# Nanobody design against the ascorbate-specific PTS system EIIA component

The target was the ascorbate-specific PTS system EIIA component from Psittacicella.

Target sequence: MSVNLKDSLLQNNSIRLKQKVATWQEAVKLGTDILEANGTITPDYYQAILKCEAEHGPYFHLCPGLAMPHARPEDGVKVNSFALVTLEEPVALSDGSLVDVFITLAGADNNSHMNALMQIMSTIEDEESDDGVDLERLRSCSSVEDVIKVIDTYVVTTEE

Starting nanobody, numbered sequentially along the chain: EVQLVESGGGLVQPGGSLRLSCAASGRTDRVIVMAWFRQAPGQEREFVAGILVRSESTLYADSVRGRFTNSRDNSKNTLYLQMNSLRAEDTAVYYCAAFVVRRKKYNQPYVQVGYWGQGTLVTVSS

Folding the sequences together gives this model.
Amino acid sequence: MSVNLKDSLLQNNSIRLKQKVATWQEAVKLGTDILEANGTITPDYYQAILKCEAEHGPYFHLCPGLAMPHARPEDGVKVNSFALVTLEEPVALSDGSLVDVFITLAGADNNSHMNALMQIMSTIEDEESDDGVDLERLRSCSSVEDVIKVIDTYVVTTEE
Amino acid sequence: EVQLVESGGGLVQPGGSLRLSCAASGRTDRVIVMAWFRQAPGQEREFVAGILVRSESTLYADSVRGRFTNSRDNSKNTLYLQMNSLRAEDTAVYYCAAFVVRRKKYNQPYVQVGYWGQGTLVTVSS
């Protein structure tokens, strides 16, 4: 069963915009702290993300500026959920890549990664851009309402 | 639209390796994600590995992480899946998929569209 990006962000009140942190670990923790407090993940989930990054490098780097932190369903996922964190200033991943938009995915099954990836990419896909994406759509948001407007404009529910 | 042709499937013993290929042609300039899925007899199709075309970042299903490597040849629009340490439970038809987000009409929301190949059979058996 897939999870809807907008519904999860609203239900979990899991949007934090223009935050200030020094490290990518702190940025990830902002998102996982929200989901832990809501009971959609256990504390093991944040630790699993750190462990997976230590073992495989910055595996959650999706494109310039954007990361999708995630771990395995058995690493403490209780309910499929998302959190969105944007930063005032980007932080460096372990390979030096700069990221200022973090969308945490807690997925309960093997297909969660693809479902999340399509919804996330739909919010930023821009056929007019040289890179095919426009991450400014999310960076420029200063309110929850701004985020919802972006999602409503660009994320189309697939035929299910 | 986008056409996908898989190749490289076959019979292999447990612990062996195979490399699958997926050649993409047609209007590939709008493809944002390419992925491998698999379907074993009597089971639902499941995600195996995906790659963002522009960043080449890869995502893996838990069951294959560390054993399979997804990669792409930028110049040929070809997606590869290197499968190592194969197990009996990896037996399935492997499908290549390409996903685009496109607008049907000016000023309407974008629609996600998936294109699929015909599949290539991988059998892992002693």

All structures and binding effects described here were predicted by computation, and none was measured.

## CDR2 and the neighbouring loops

The first candidate, L to M at position 59 in CDR2, was predicted to be detrimental to binding relative to the starting design. Leucine had rested against target M68 and L117, whereas the variant could not be placed reliably. This nonpolar patch may prefer a branched side chain to a flexible one.

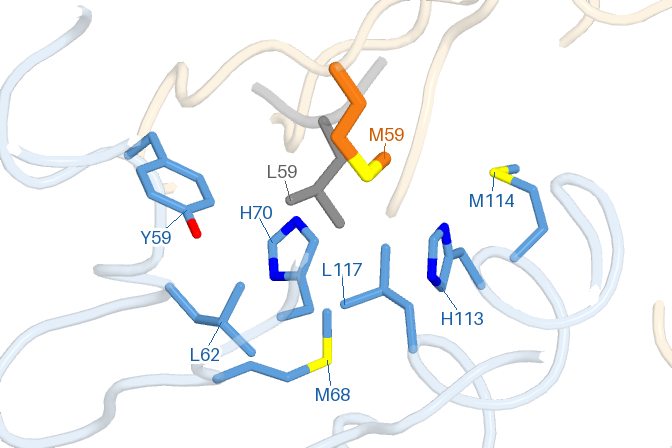
L to M at position 59, with the old side chain gray, the new one orange and target residues, including M68 and L117, blue. These views use one predicted model apiece and draw its polar contacts as dashes; the discussion ignores those that don't recur across predictions.

The effect of R to Y at position 54 with S to L at position 57 was much weaker predicted binding. R54 had hydrogen-bonded to the target backbone at D131, and S57 at H61 and L62. Leucine cannot replace serine's side-chain bonds, but no dependable structure emerged and neither change was isolated.

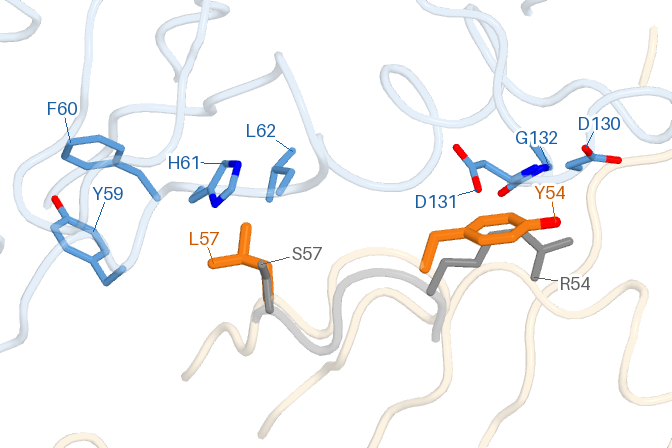
R to Y at position 54 and S to L at position 57, overlaid on the earlier pose near target H61, L62 and D131.

With L to D at position 59 and Q to R at position 112, predicted affinity diminished sharply. L59 had contacted target M68 and L117, and Q112 target M118 and T158. The new arrangement was uncertain, although placing charges against nonpolar side chains would plausibly be costly.

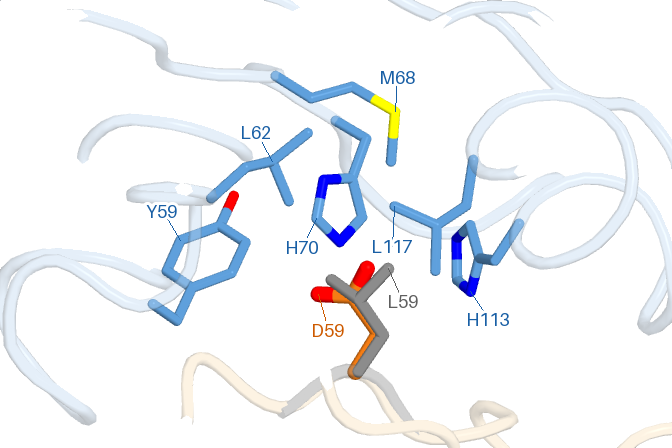
L to D at position 59, overlaid on the earlier pose near target M68 and L117.

For I to T at position 32 with S to E at position 57, modelled engagement with the target faded. I32 had leaned on target E125, and glutamate lacks the hydroxyl with which S57 reached the target backbone. Without a trustworthy model of the complex, the cause remained open.

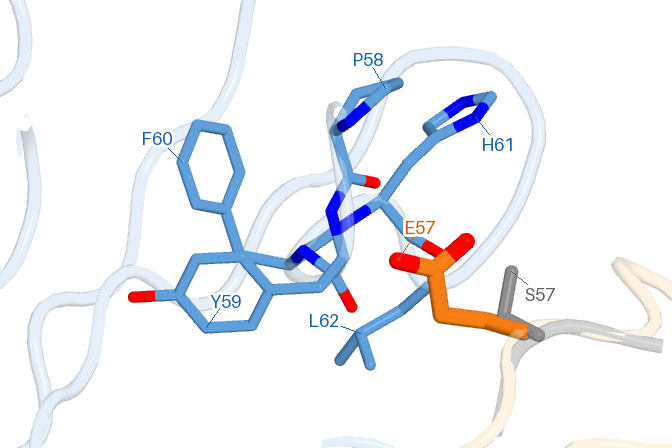
S to E at position 57, overlaid on the earlier pose near target H61 and L62.

## CDR3 and the target helices

F to G at position 99 meant, in short, worse predicted binding. The ring had covered target M114 and M118. The variant's placement was unresolved, but glycine presumably left these methionines less covered and loosened the loop.

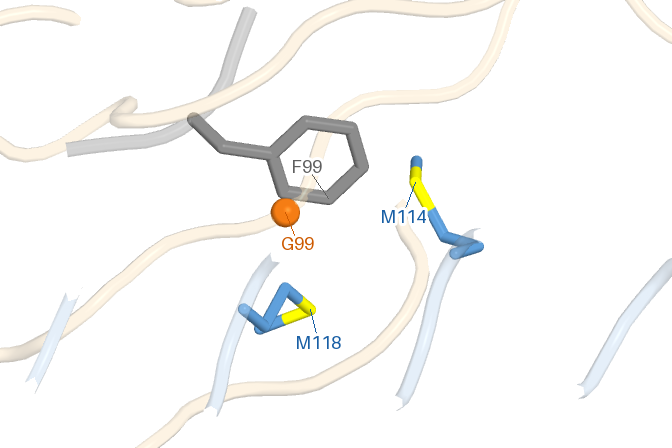
F to G at position 99, beside target M114 and M118.

S to A at position 55 with Y to R at position 110 was predicted to be beneficial for binding relative to the working design. A55 gave up a hydrogen bond to the backbone of target L62 but stayed against C63. Where Y110 had touched only target Y154, R110 formed a salt bridge with E125, hydrogen-bonded to the backbones of S122 and Y154, contacted V156 and paired its main chain with T157. This network probably outweighed the nearby like charge of target R137, although the changes were not separated. Elsewhere, binder K104 gained a salt bridge with target E159. Both changes were carried forward.

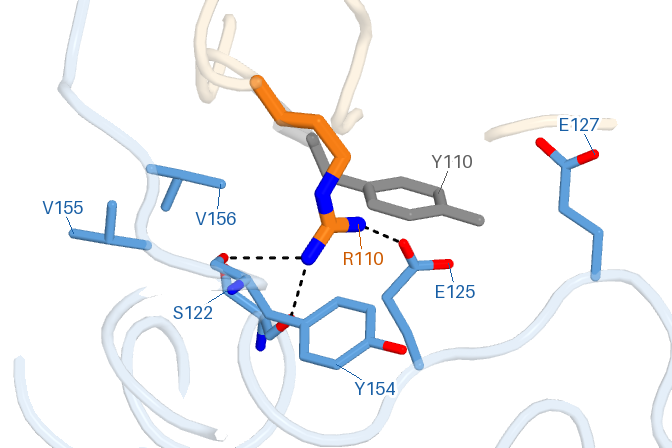
Y to R at position 110, among target S122, E125, Y154 and V156.

## CDR2 and the surface around target L62

The effect of L to I at position 52 was stronger predicted binding, and the change was kept. Both isomers contacted target L62, L117 and M121, so the local contacts did not explain the gain. Farther away, binder R110 added a hydrogen bond with target T157.

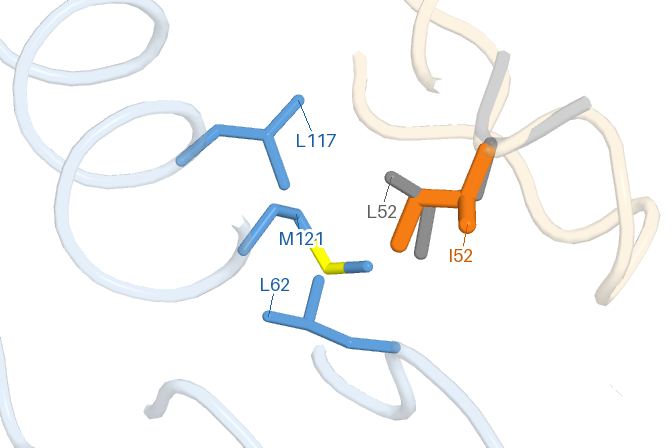
L to I at position 52, beside target L62, L117 and M121.

Predicted affinity fell far below that of the working design with I to Q at position 52 and S to R at position 57. Q52 retained target M121 but lost L62 and L117. R57 exchanged serine's bond to the target L62 backbone for a hydrogen bond with H61 and a salt bridge with D95. These new polar contacts apparently could not compensate for what was lost.

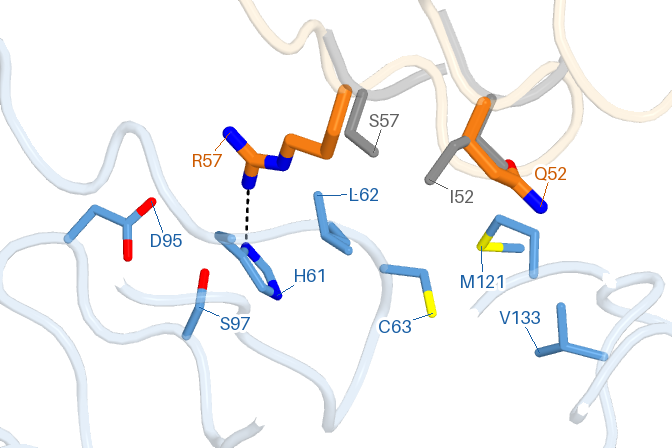
I to Q at position 52 and S to R at position 57, near target H61, L62, D95 and M121.

With R to F at position 54 and P to G at position 109, modelled engagement intensified. R54 had by then been hydrogen-bonding to the target backbone at S129 and D130, whereas F54 lay against C63, P64, D131 and V133. Position 109 made no persistent contact in either form. The ring's fit to a largely nonpolar surface offered an explanation, though glycine may also have altered CDR3. Both changes entered the working design.

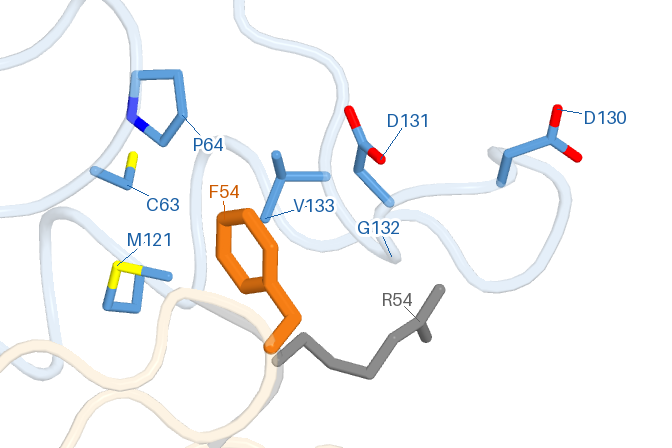
R to F at position 54, beside target C63, P64, D131 and V133.

## CDR3 beside target S122 and V156

V to L at position 101 with V to I at position 111 amounted to worse predicted binding. L101 kept target S122 but traded V156 for E125, while I111 added target E160 to the existing contact with E159. Both brought extra hydrocarbon toward acidic residues, possibly a poor match.

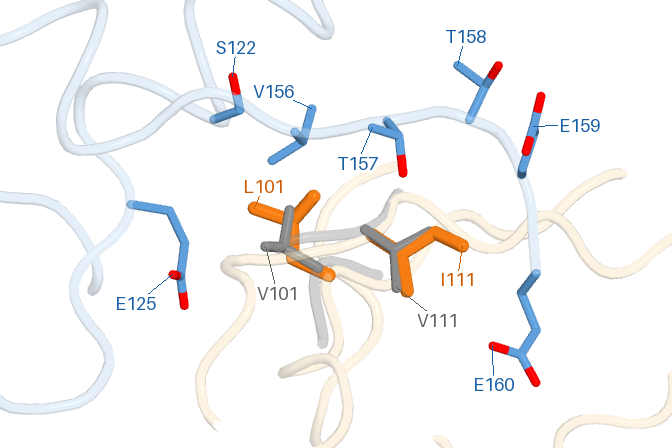
V to L at position 101 and V to I at position 111, near target S122, E125, V156 and E159.

V to L at position 101 with Q to N at position 108 was predicted to be detrimental to binding. Here leucine touched target M118 and S122, again losing V156. Neither residue at position 108 had a lasting target partner.

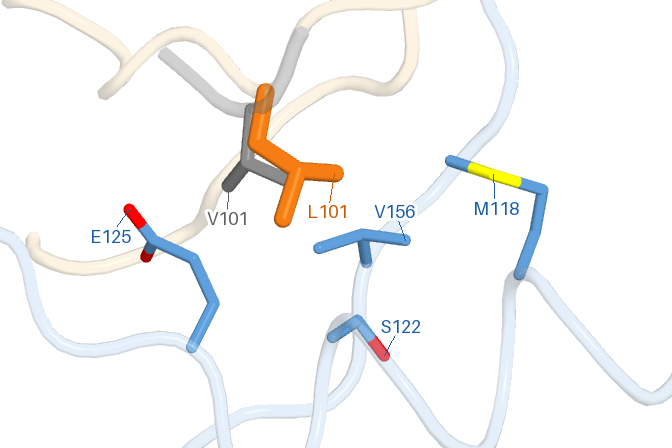
V to L at position 101, among target M118, S122, E125 and V156.

The effect of E to G at position 56 with V to L at position 101 was weaker predicted binding. Position 56 had no stable contact before or after, and L101 kept target S122 and V156 while adding E125. Losing V156 therefore could not explain all three leucine candidates. The site may simply suit the smaller valine, although leucine was never tried alone.

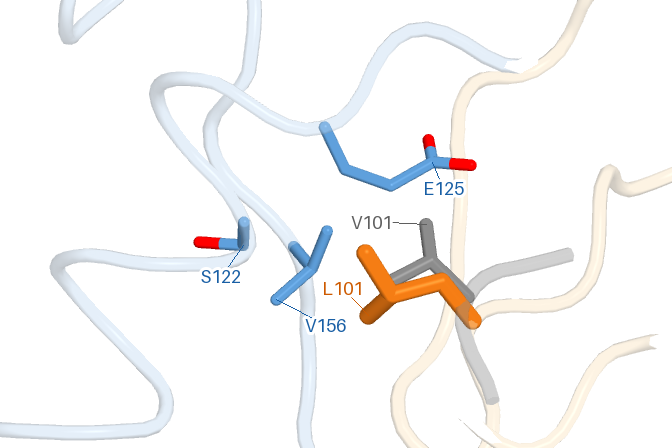
V to L at position 101, beside target S122, E125 and V156.

## The acidic target loops and the interface edge

With I to K at position 32 and F to R at position 54, predicted affinity diminished greatly. I32 had contacted target M118 and M121, whereas lysine formed a salt bridge with E125. Binder R110 lost its own bridge to that residue, suggesting competition for one partner. R54 only grazed the target loop from D126 to G132, surrendering the ring's contacts with C63, P64 and V133.

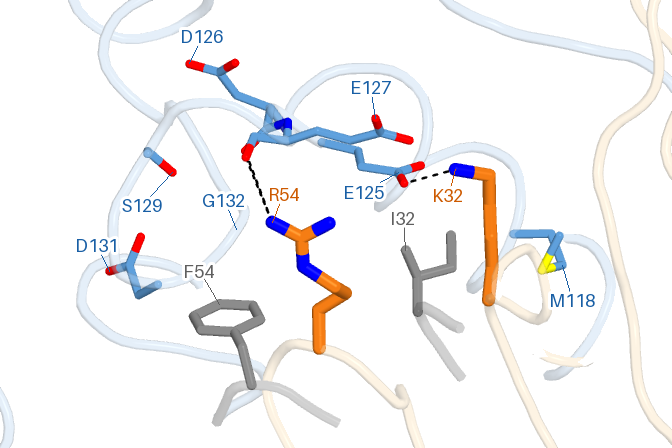
I to K at position 32 and F to R at position 54, near target M118, E125 and D131.

Modelled engagement faded with R to D at position 30 and V to E at position 111. D30 lost the salt bridge with target E127, and E111 left target E159 and merely brushed V156. Binder R110 and Q112 also lost their main-chain bonds with target T157. Repulsion between acidic side chains was plausible at both sites.

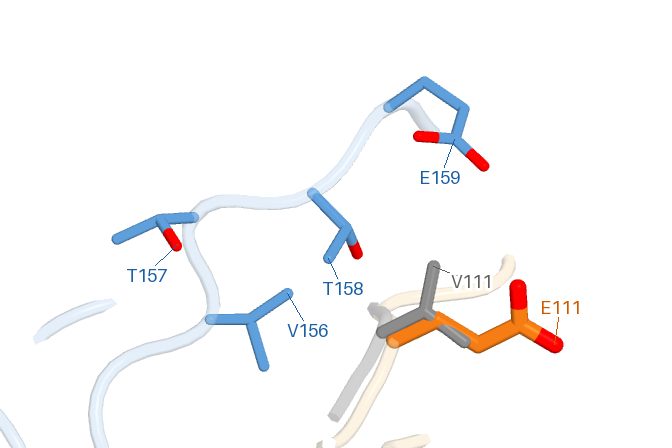
V to E at position 111, near target V156, T157 and E159.

Q to N at position 108 brought, in short, essentially no change in predicted binding, and was not adopted. Neither amide made a sustained target contact. This result pointed to L101 as the cause of the loss when the two changes were paired.

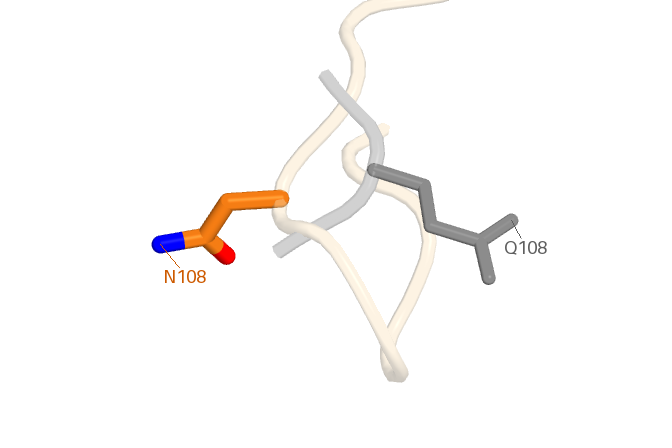
Q to N at position 108, with the earlier binder overlaid on the new pose and no target residue close enough to draw.

## The interface as a whole

The best design carried L to I at position 52, R to F at position 54, S to A at position 55, P to G at position 109 and Y to R at position 110. Its predicted binding was far better than that of the starting nanobody, and its interface was modelled with confidence.

Final sequence: EVQLVESGGGLVQPGGSLRLSCAASGRTDRVIVMAWFRQAPGQEREFVAGIIVFAESTLYADSVRGRFTNSRDNSKNTLYLQMNSLRAEDTAVYYCAAFVVRRKKYNQGRVQVGYWGQGTLVTVSS

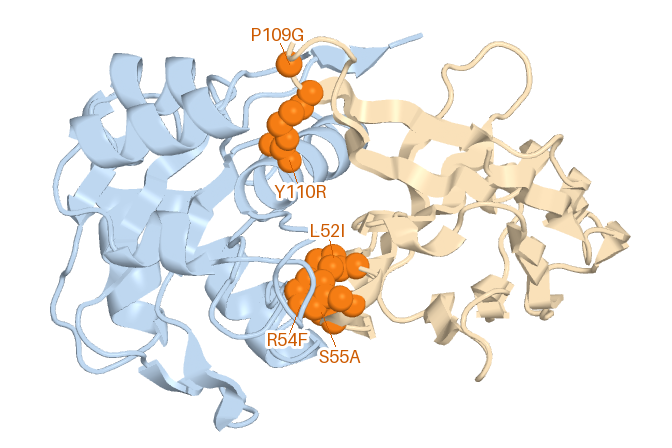
The final complex, with the target pale blue, the binder pale orange and the side chains that differ from the start as orange spheres.

The predictions favored a nonpolar core, with binder I32, V33, F47, I52, L59 and F99 covering target M114, L117, M118, M121 and the adjoining L62 and M68. The preferred side chains were branched at positions 52 and 59, phenylalanine at 54 and 99, and probably compact at 101. Around this core, the favored design held the target L62 backbone with S57, paired R30, R102 and R110 with target E127, E159 and E125 respectively, and bonded the CDR3 main chain to target T157 and E159.

Candidates were predicted to fare worse when they put polar or charged residues into the core, removed the ring at position 99, enlarged S57 or V101, or set acids against the target's acidic loops, although most of these changes were tried only in pairs. A new salt bridge was not enough where nonpolar packing and existing bonds were lost alongside it.